The target was an HTH arsR-type domain-containing protein from Lachnospiraceae.

Target sequence: MDDKAMLNQFAACRKLLSALGDETRQMIITVLASADCKEGMRVGEITERTHLSRPAVSHHLKILLDTEVIGLRRQATMNFYYLELGGAWGELVTLVNHIEELRKICECEEE

Starting antibody Fv, with each chain numbered sequentially: VH: EVQLQQSGPVLVKPGASVKISCKASGYDFEDYGMHWVRQSNGKSLEWIGRIYAEHDVPSYKHNFKDKASLTVDKSSSTAYMELHSLTSEDSAVYYCARDTFDYWGQGTTLTVSS VL: QAVVTQESALTTSPGETVTLTCRSSTGPVTKYNGANWVQEKPDHLFTGLIAGTSNRLPGVPARFSGSLIGDKAALTITGAQTEDEAIYFCALEVSLRYVFGGGTKLTVL

The two are predicted to dock like this:
Amino acid sequence: MDDKAMLNQFAACRKLLSALGDETRQMIITVLASADCKEGMRVGEITERTHLSRPAVSHHLKILLDTEVIGLRRQATMNFYYLELGGAWGELVTLVNHIEELRKICECEEE
Amino acid sequence: EVQLQQSGPVLVKPGASVKISCKASGYDFEDYGMHWVRQSNGKSLEWIGRIYAEHDVPSYKHNFKDKASLTVDKSSSTAYMELHSLTSEDSAVYYCARDTFDYWGQGTTLTVSS
Amino acid sequence: QAVVTQESALTTSPGETVTLTCRSSTGPVTKYNGANWVQEKPDHLFTGLIAGTSNRLPGVPARFSGSLIGDKAALTITGAQTEDEAIYFCALEVSLRYVFGGGTKLTVL
Repeated sequence: MDDKAMLNQFAACRKLLSALGDETRQMIITVLASADCKEGMRVGEITERTHLSRPAVSHHLKILLDTEVIGLRRQATMNFYYLELGGAWGELVTLVNHIEELRKICECEEE
Repeated sequence: EVQLQQSGPVLVKPGASVKISCKASGYDFEDYGMHWVRQSNGKSLEWIGRIYAEHDVPSYKHNFKDKASLTVDKSSSTAYMELHSLTSEDSAVYYCARDTFDYWGQGTTLTVSS
Repeated sequence: QAVVTQESALTTSPGETVTLTCRSSTGPVTKYNGANWVQEKPDHLFTGLIAGTSNRLPGVPARFSGSLIGDKAALTITGAQTEDEAIYFCALEVSLRYVFGGGTKLTVL
């Protein structure tokens, strides 16, 4: 019922939605999710598994870092990229649940 | 070997901005992130943010996102933190630290005095 | 809004084993919080000891070790020495951001 609340939920998800709206970034996210997403992957493995050029992977990793969809953890001399599954994803779940409640309201006469 | 050399102490009035530098040497600057941390009254440490030197991507603690701006200059291996709209509550010692907090700069004392 | 809690002070003696702990208000500490231990000695001399829960950093004496114990991160000093008298901070990564504990003052008598 509060259209300011839904607008605020969209605003909280803006970076995440922008990051998810690209096919190449969806591939990278999928590759990171298919392994132990919390341990992460080095850029060489991401490049190998996505079959993308190294410059293309680096470009999209920068965007995923800036939008906080992924993190970067250094262990010894290696950098591991990993999915960040907190914060922003929780905001997306909240938005989706709000939309689902609206859908139920619009369909209430048949239920 | 690994050294982080910070700019000198700063005394400013409330409302001013200041830019603190952290010159790195002894390692490949782009391979590491740089953290910024402050210590008030010689007590607790507050994490301000981190910048990934390779990607030039900063992240901030939520209460510092409008207070601090983190940048890097890869050609000089220098990280910068600009602090905005200073108040007396921002008086502290500010440190740069290489990711994962292994090497620390010597600290920069910031005094905000009316 | 995560809060990281450490003992405020501990006292030990040379040769003794002492364990410092680091707890998170958001839940159990896991290896993904990256429990990082930092030593502050007089004159604001900060040095990293442990990163990634258990990885001893170069040049750090072997008597320092990091681990997870129950729901907490732990720094163990096996055979404490008088020069280990310092303040020890832990830092945890929570949702891409770091939170420092209040620090533990270790006294070695």

All structures and binding effects described here came from computational prediction, and none was measured.

The first design carried heavy Asp56Asn, in CDR-H2, and ranked worse than the starting antibody, which remained the template. The aspartate had only grazed target Lys62, yet with asparagine the complex could not be modelled with confidence. A negative charge near that lysine may have mattered more than so light a contact suggested.

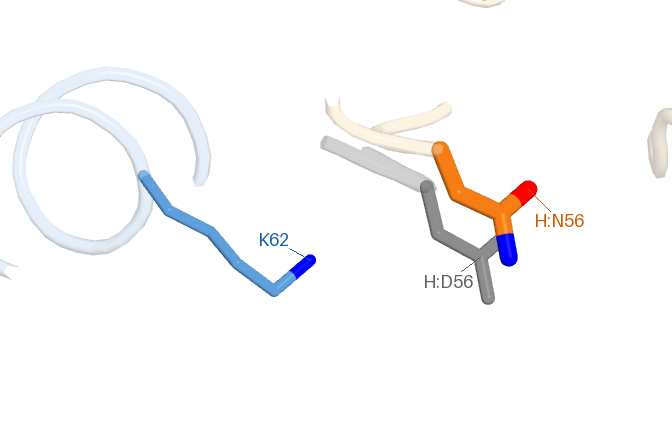
Heavy Asp56Asn beside target Lys62, with the old side chain in gray, the new one in orange and the target in blue. Throughout, dashed lines are the polar contacts of just the one model drawn; the description keeps to bonds found in a majority of the models.

Heavy Val57Arg, one position along, was predicted to be strongly deleterious and was discarded. Valine had rested against Leu65 and Asp66 on a target helix, whereas the arginine variant had no reliable binding mode. Although arginine might in principle have paired with Asp66, a long side chain was probably a poor substitute for a compact hydrophobic one here.

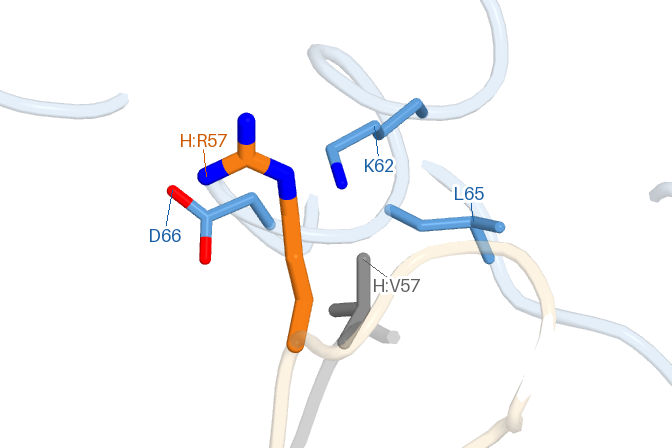
Heavy Val57Arg, overlaid on the earlier design's pose, with target Lys62, Leu65 and Asp66.

With heavy Tyr32Arg, in CDR-H1, predicted binding was improved, and this design became the template. Tyrosine had packed against Arg74 on a target strand, and arginine did likewise despite bringing two positive charges close together. Neighbouring heavy Asp31 also gained a salt bridge to Arg74. Arginines can stack when nearby acids offset their charge, so the benefit may have come from this group of residues as a whole.

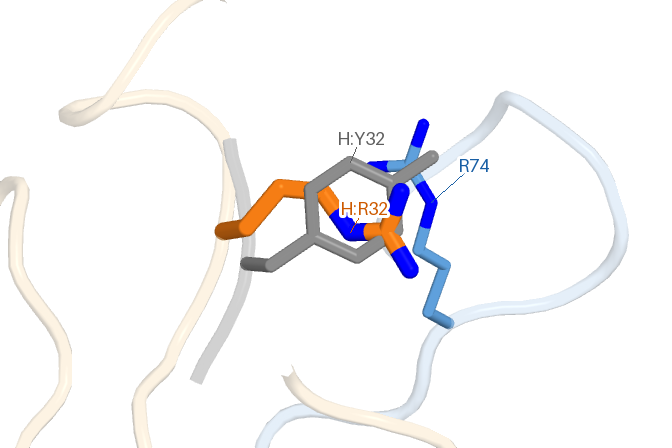
Heavy Tyr32Arg beside target Arg74.

Light Glu93Leu, in CDR-L3, ranked worse and was not kept. Glutamate had formed a hydrogen bond with target Tyr82, which leucine scarcely reached. Elsewhere, heavy Arg50 gained a hydrogen bond to the backbone of target Leu72 and light Tyr32 met target Glu39, but the salt bridge from heavy Asp31 to target Arg74 disappeared. The new contacts apparently did not compensate for losing the glutamate and that bridge.

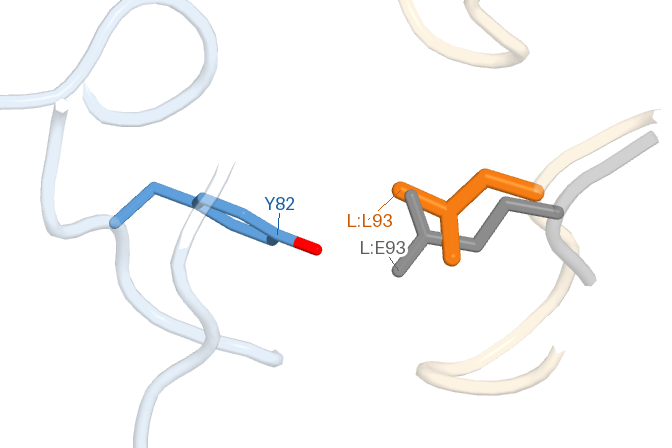
Light Glu93Leu beside target Tyr82.

The mutation light Tyr32Phe, in CDR-L1, was predicted to be neutral, and the template kept its tyrosine. Phenylalanine preserved the packing against Lys38 in a target loop and extended it to the adjacent Glu39. The ring therefore seemed sufficient for this contact, with little contribution from the hydroxyl.

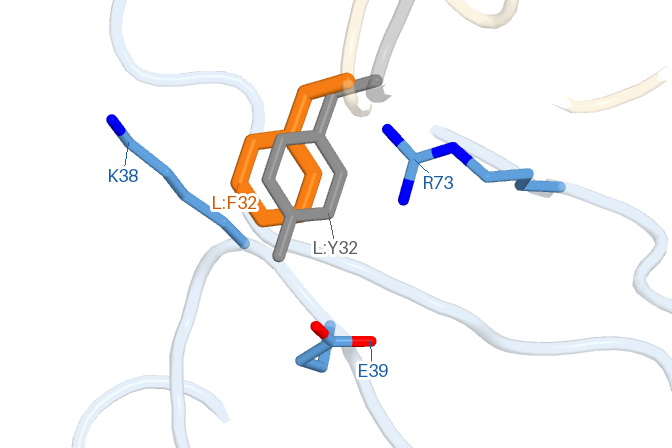
Light Tyr32Phe with target Lys38, Glu39 and Arg73.

Heavy Gly33Ser, in CDR-H1, ranked better and was added to the template. Neither glycine nor serine made persistent contact with the target, so the contacts did not explain the gain. Serine allows fewer backbone conformations than glycine and may have steadied the loop that presented heavy Asp31 and Arg32.

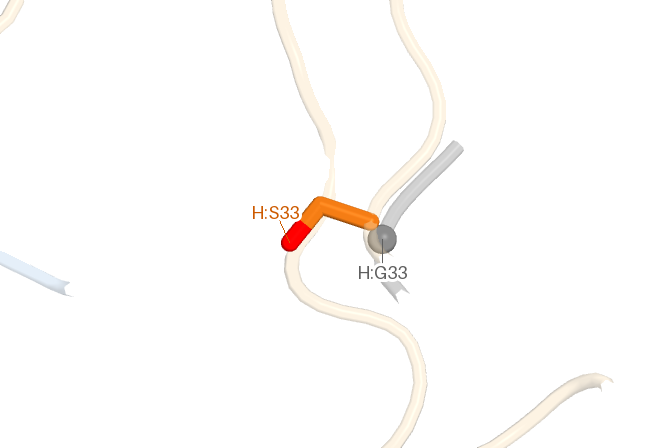
Heavy Gly33Ser, with no target residue near enough to be shown.

Predicted binding was sharply reduced by heavy His55Ile, in CDR-H2, and histidine was retained. It had packed against target Lys62 and Leu65, made a backbone-mediated hydrogen bond with Lys62, and hydrogen-bonded to target Tyr81. With isoleucine, no dependable pose emerged. A branched aliphatic side chain has neither the flat shape nor the polar atoms of imidazole, and either could have been needed where the target's helix and strand met.

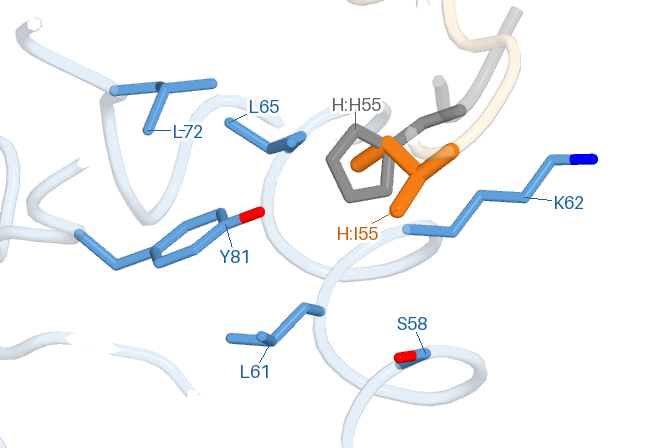
Heavy His55Ile among target Ser58, Leu61, Lys62, Leu65, Leu72 and Tyr81.

The design bearing light Ser95Leu, in CDR-L3, ranked far worse and was set aside. Serine had made only marginal contact with target Glu84, while leucine lay against target Gly86. This added packing gave no obvious reason for so large a penalty, although a purely hydrophobic group may have been ill suited to the surroundings of an acidic loop residue.

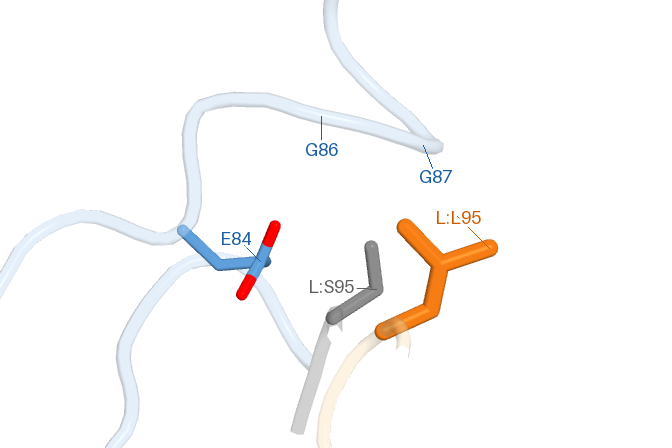
Light Ser95Leu with target Glu84, Gly86 and Gly87.

Heavy Asp99Asn, in CDR-H3, was predicted to be highly deleterious, leaving the template as it was. Aspartate had packed against target Arg74, and the asparagine variant could not be placed confidently on the target. Because the two side chains are almost the same size, the loss of charge was the likeliest cause, particularly with heavy Arg32 also close to Arg74.

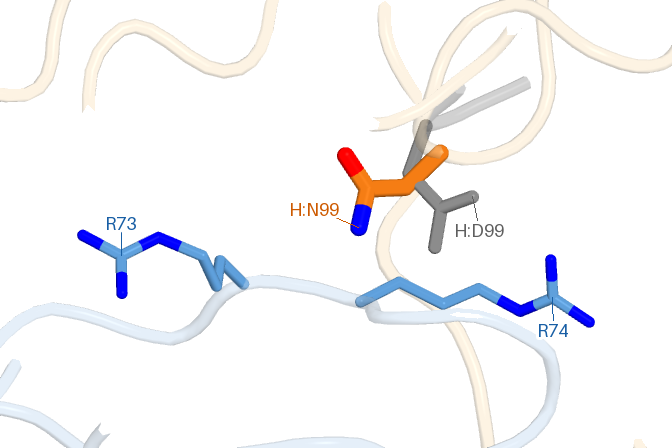
Heavy Asp99Asn with target Arg73 and Arg74.

For light Glu93His, predicted binding was greatly reduced, and glutamate stayed. Histidine maintained the hydrogen bond to target Tyr82 and also packed against it, while light Ser95 gained a backbone hydrogen bond with the same residue. However, light Leu96 lost its packing on Tyr82, and heavy Thr100 its packing on target Arg74. A hydrogen bond to Tyr82 was thus not enough. Taken with the leucine variant, this suggested a need for the charge or shape of glutamate, which lay near target Arg73.

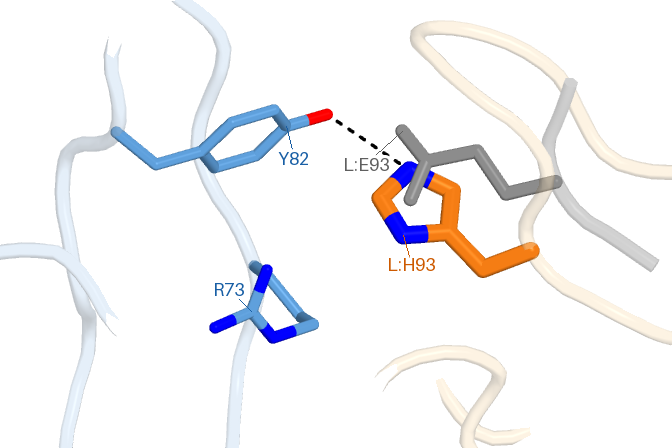
Light Glu93His with target Arg73 and Tyr82.

Heavy Asp99Glu ranked worse and was not adopted. The longer acid only brushed target Arg74, against which aspartate had packed, and heavy Thr100 lost its contact with that arginine too. The penalty was smaller than with asparagine, consistent with a position at which charge mattered most but length also affected the fit.

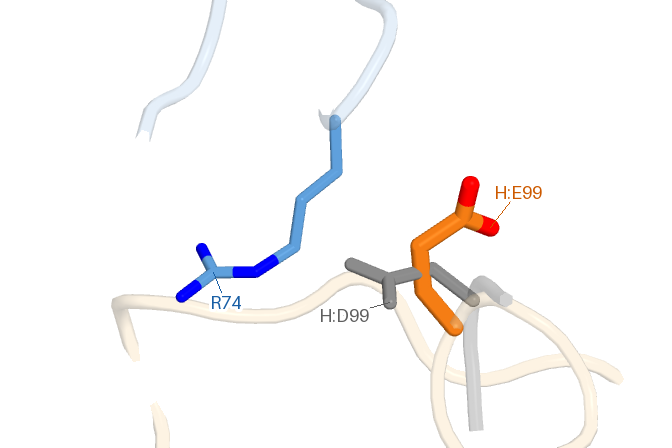
Heavy Asp99Glu beside target Arg74.

The charge reversal light Arg97Glu, in CDR-L3, was predicted to be severely deleterious and was dropped. Arginine had formed a salt bridge with Glu68 in a target loop, whereas the variant yielded no trustworthy complex. The mutation presumably replaced that attraction with repulsion between two carboxylates.

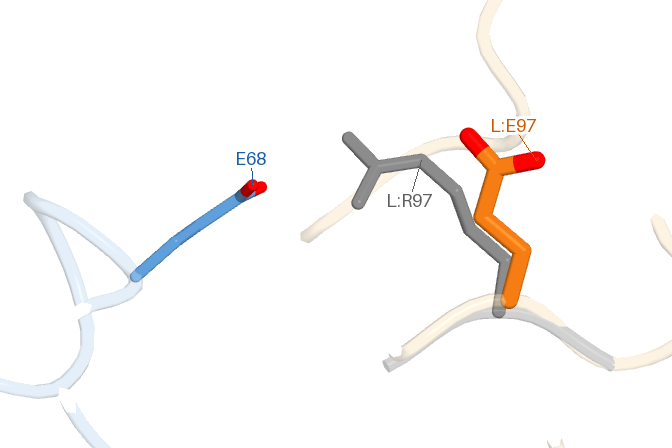
Light Arg97Glu, overlaid on the earlier design's pose, with target Glu68.

Light Leu96Ile, in the same loop, left predicted binding essentially unchanged, so leucine remained in the template. Leucine had packed against target Glu68, Tyr82 and Glu84. Isoleucine kept the glutamate contacts but not the one with Tyr82, and light Ser95 gained a hydrogen bond to Glu84. These differences may have balanced, allowing either hydrophobic isomer to serve.

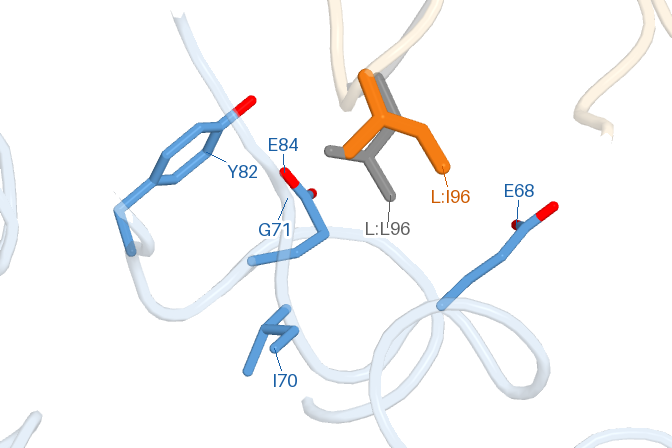
Light Leu96Ile among target Glu68, Ile70, Gly71, Tyr82 and Glu84.

Heavy Ala53Val, in CDR-H2, was predicted to be beneficial and was carried forward in the template. Neither residue touched the target consistently, so any explanation had to be indirect. The larger, branched valine may have supported the loop conformation that positioned heavy Tyr52, His55 and Val57.

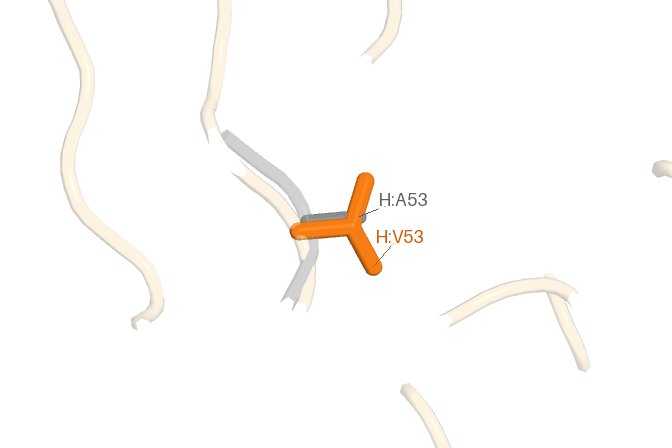
Heavy Ala53Val, with no target residue near enough to be shown.

The reversion heavy Arg32Tyr ranked worse than this template, and arginine was kept. Tyrosine packed against target Arg74, added a hydrogen bond to it and removed the close approach of like charges. Yet heavy Asp31 lost its salt bridge to Arg74 and a hydrogen bond to target Asn79, and heavy Asp99 no longer packed against Arg74. The Asp31 salt bridge had now followed the arginine in both directions, supporting the inference that heavy Arg32 helped to organise its acidic neighbours.

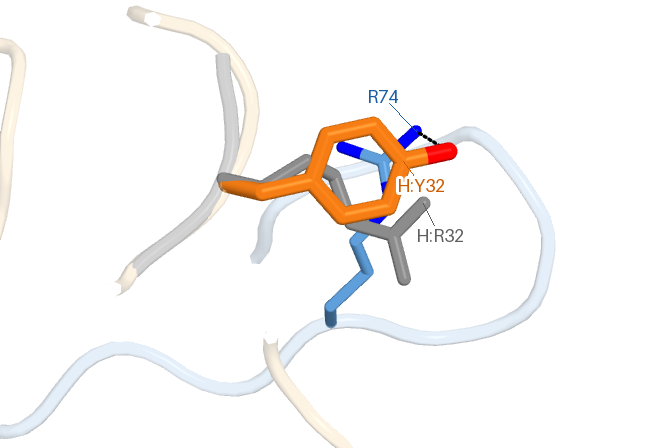
Heavy Arg32Tyr beside target Arg74.

Predicted binding was reduced with heavy Val57Met, which was not taken further. Whereas valine had packed against target Leu65 and Asp66, methionine contacted Lys62 and Asp66, giving up the hydrophobic partner. As with arginine at this position, a longer side chain seemed to fit the helix surface less well, even when it was uncharged.

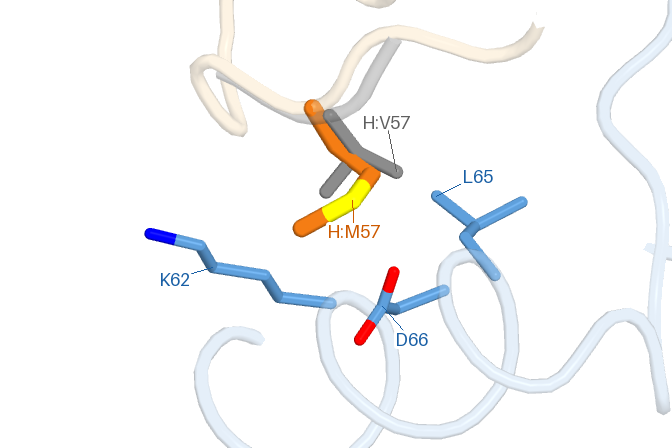
Heavy Val57Met with target Lys62, Leu65 and Asp66.

Light Ser95His ranked about level with the template, which kept serine. Histidine turned the slight contact with target Glu84 into a hydrogen bond and packed against target Gly86, without a net predicted gain. Since leucine had also reached Gly86 but ranked far worse, polarity appeared to matter more than size at this position.

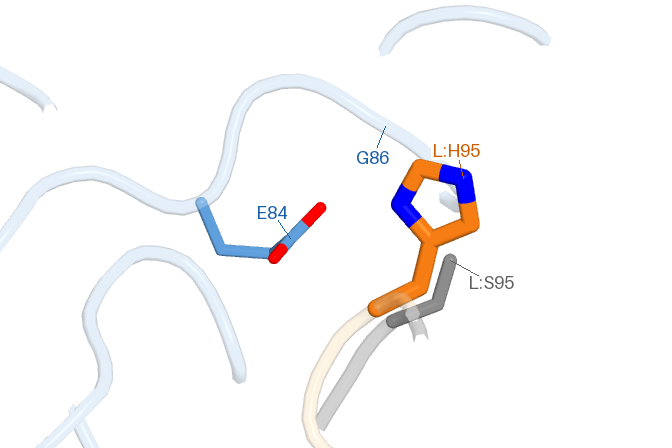
Light Ser95His with target Glu84 and Gly86.

The best design overall combined heavy Tyr32Arg, Gly33Ser and Ala53Val with the original light chain. It ranked far better than the starting antibody, and its interface was modelled with confidence.

Final sequence: VH: EVQLQQSGPVLVKPGASVKISCKASGYDFEDRSMHWVRQSNGKSLEWIGRIYVEHDVPSYKHNFKDKASLTVDKSSSTAYMELHSLTSEDSAVYYCARDTFDYWGQGTTLTVSS VL: QAVVTQESALTTSPGETVTLTCRSSTGPVTKYNGANWVQEKPDHLFTGLIAGTSNRLPGVPARFSGSLIGDKAALTITGAQTEDEAIYFCALEVSLRYVFGGGTKLTVL

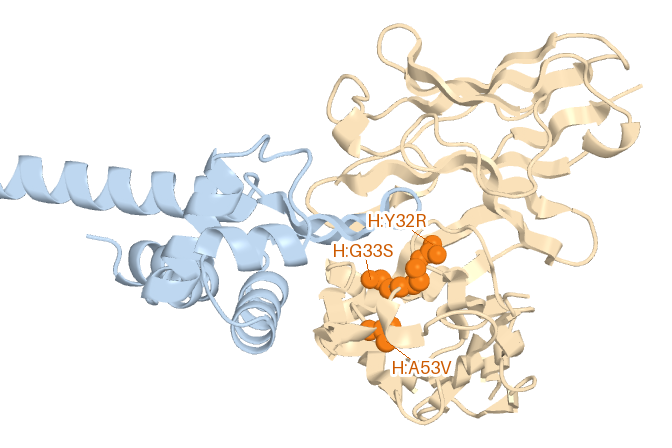
The final complex, with the target in pale blue, the antibody in pale orange and the side chains that differ from the start as orange spheres.

For this target, the predictions favoured a binder that surrounded Arg74 with heavy Asp31, Arg32, Asp99 and Thr100, with Asp31 also hydrogen-bonding to target Asn79. A short acid was preferred at heavy 99, and arginine over tyrosine at heavy 32 despite the like charge. On the target's helix and adjoining strands, heavy Tyr52 covered Leu65 and Leu72, heavy His55 packed against Ser58, Lys62 and Leu65 while hydrogen-bonding to Tyr81, and heavy Val57 lay against Leu65 and Asp66. Here the predictions favoured the polar ring at heavy 55, an acid at 56 and a compact hydrophobic residue at 57. Away from direct contact, serine at heavy 33 and valine at heavy 53 were preferred, possibly as loop supports.

In the light chain, the predictions favoured glutamate at 93, which in the final model bridged to target Arg73 and hydrogen-bonded to Tyr82, and arginine at 97 opposite target Glu68. There was more latitude at light 32, where either tyrosine or phenylalanine served against target Lys38, at 96, which accepted leucine or isoleucine, and at 95, which accepted polar serine or histidine. They argued against neutralising heavy Asp56, heavy Asp99 or light Glu93, reversing the charge of light Arg97, lengthening heavy 57 or 99, and placing branched aliphatic residues at heavy 55 or light 95.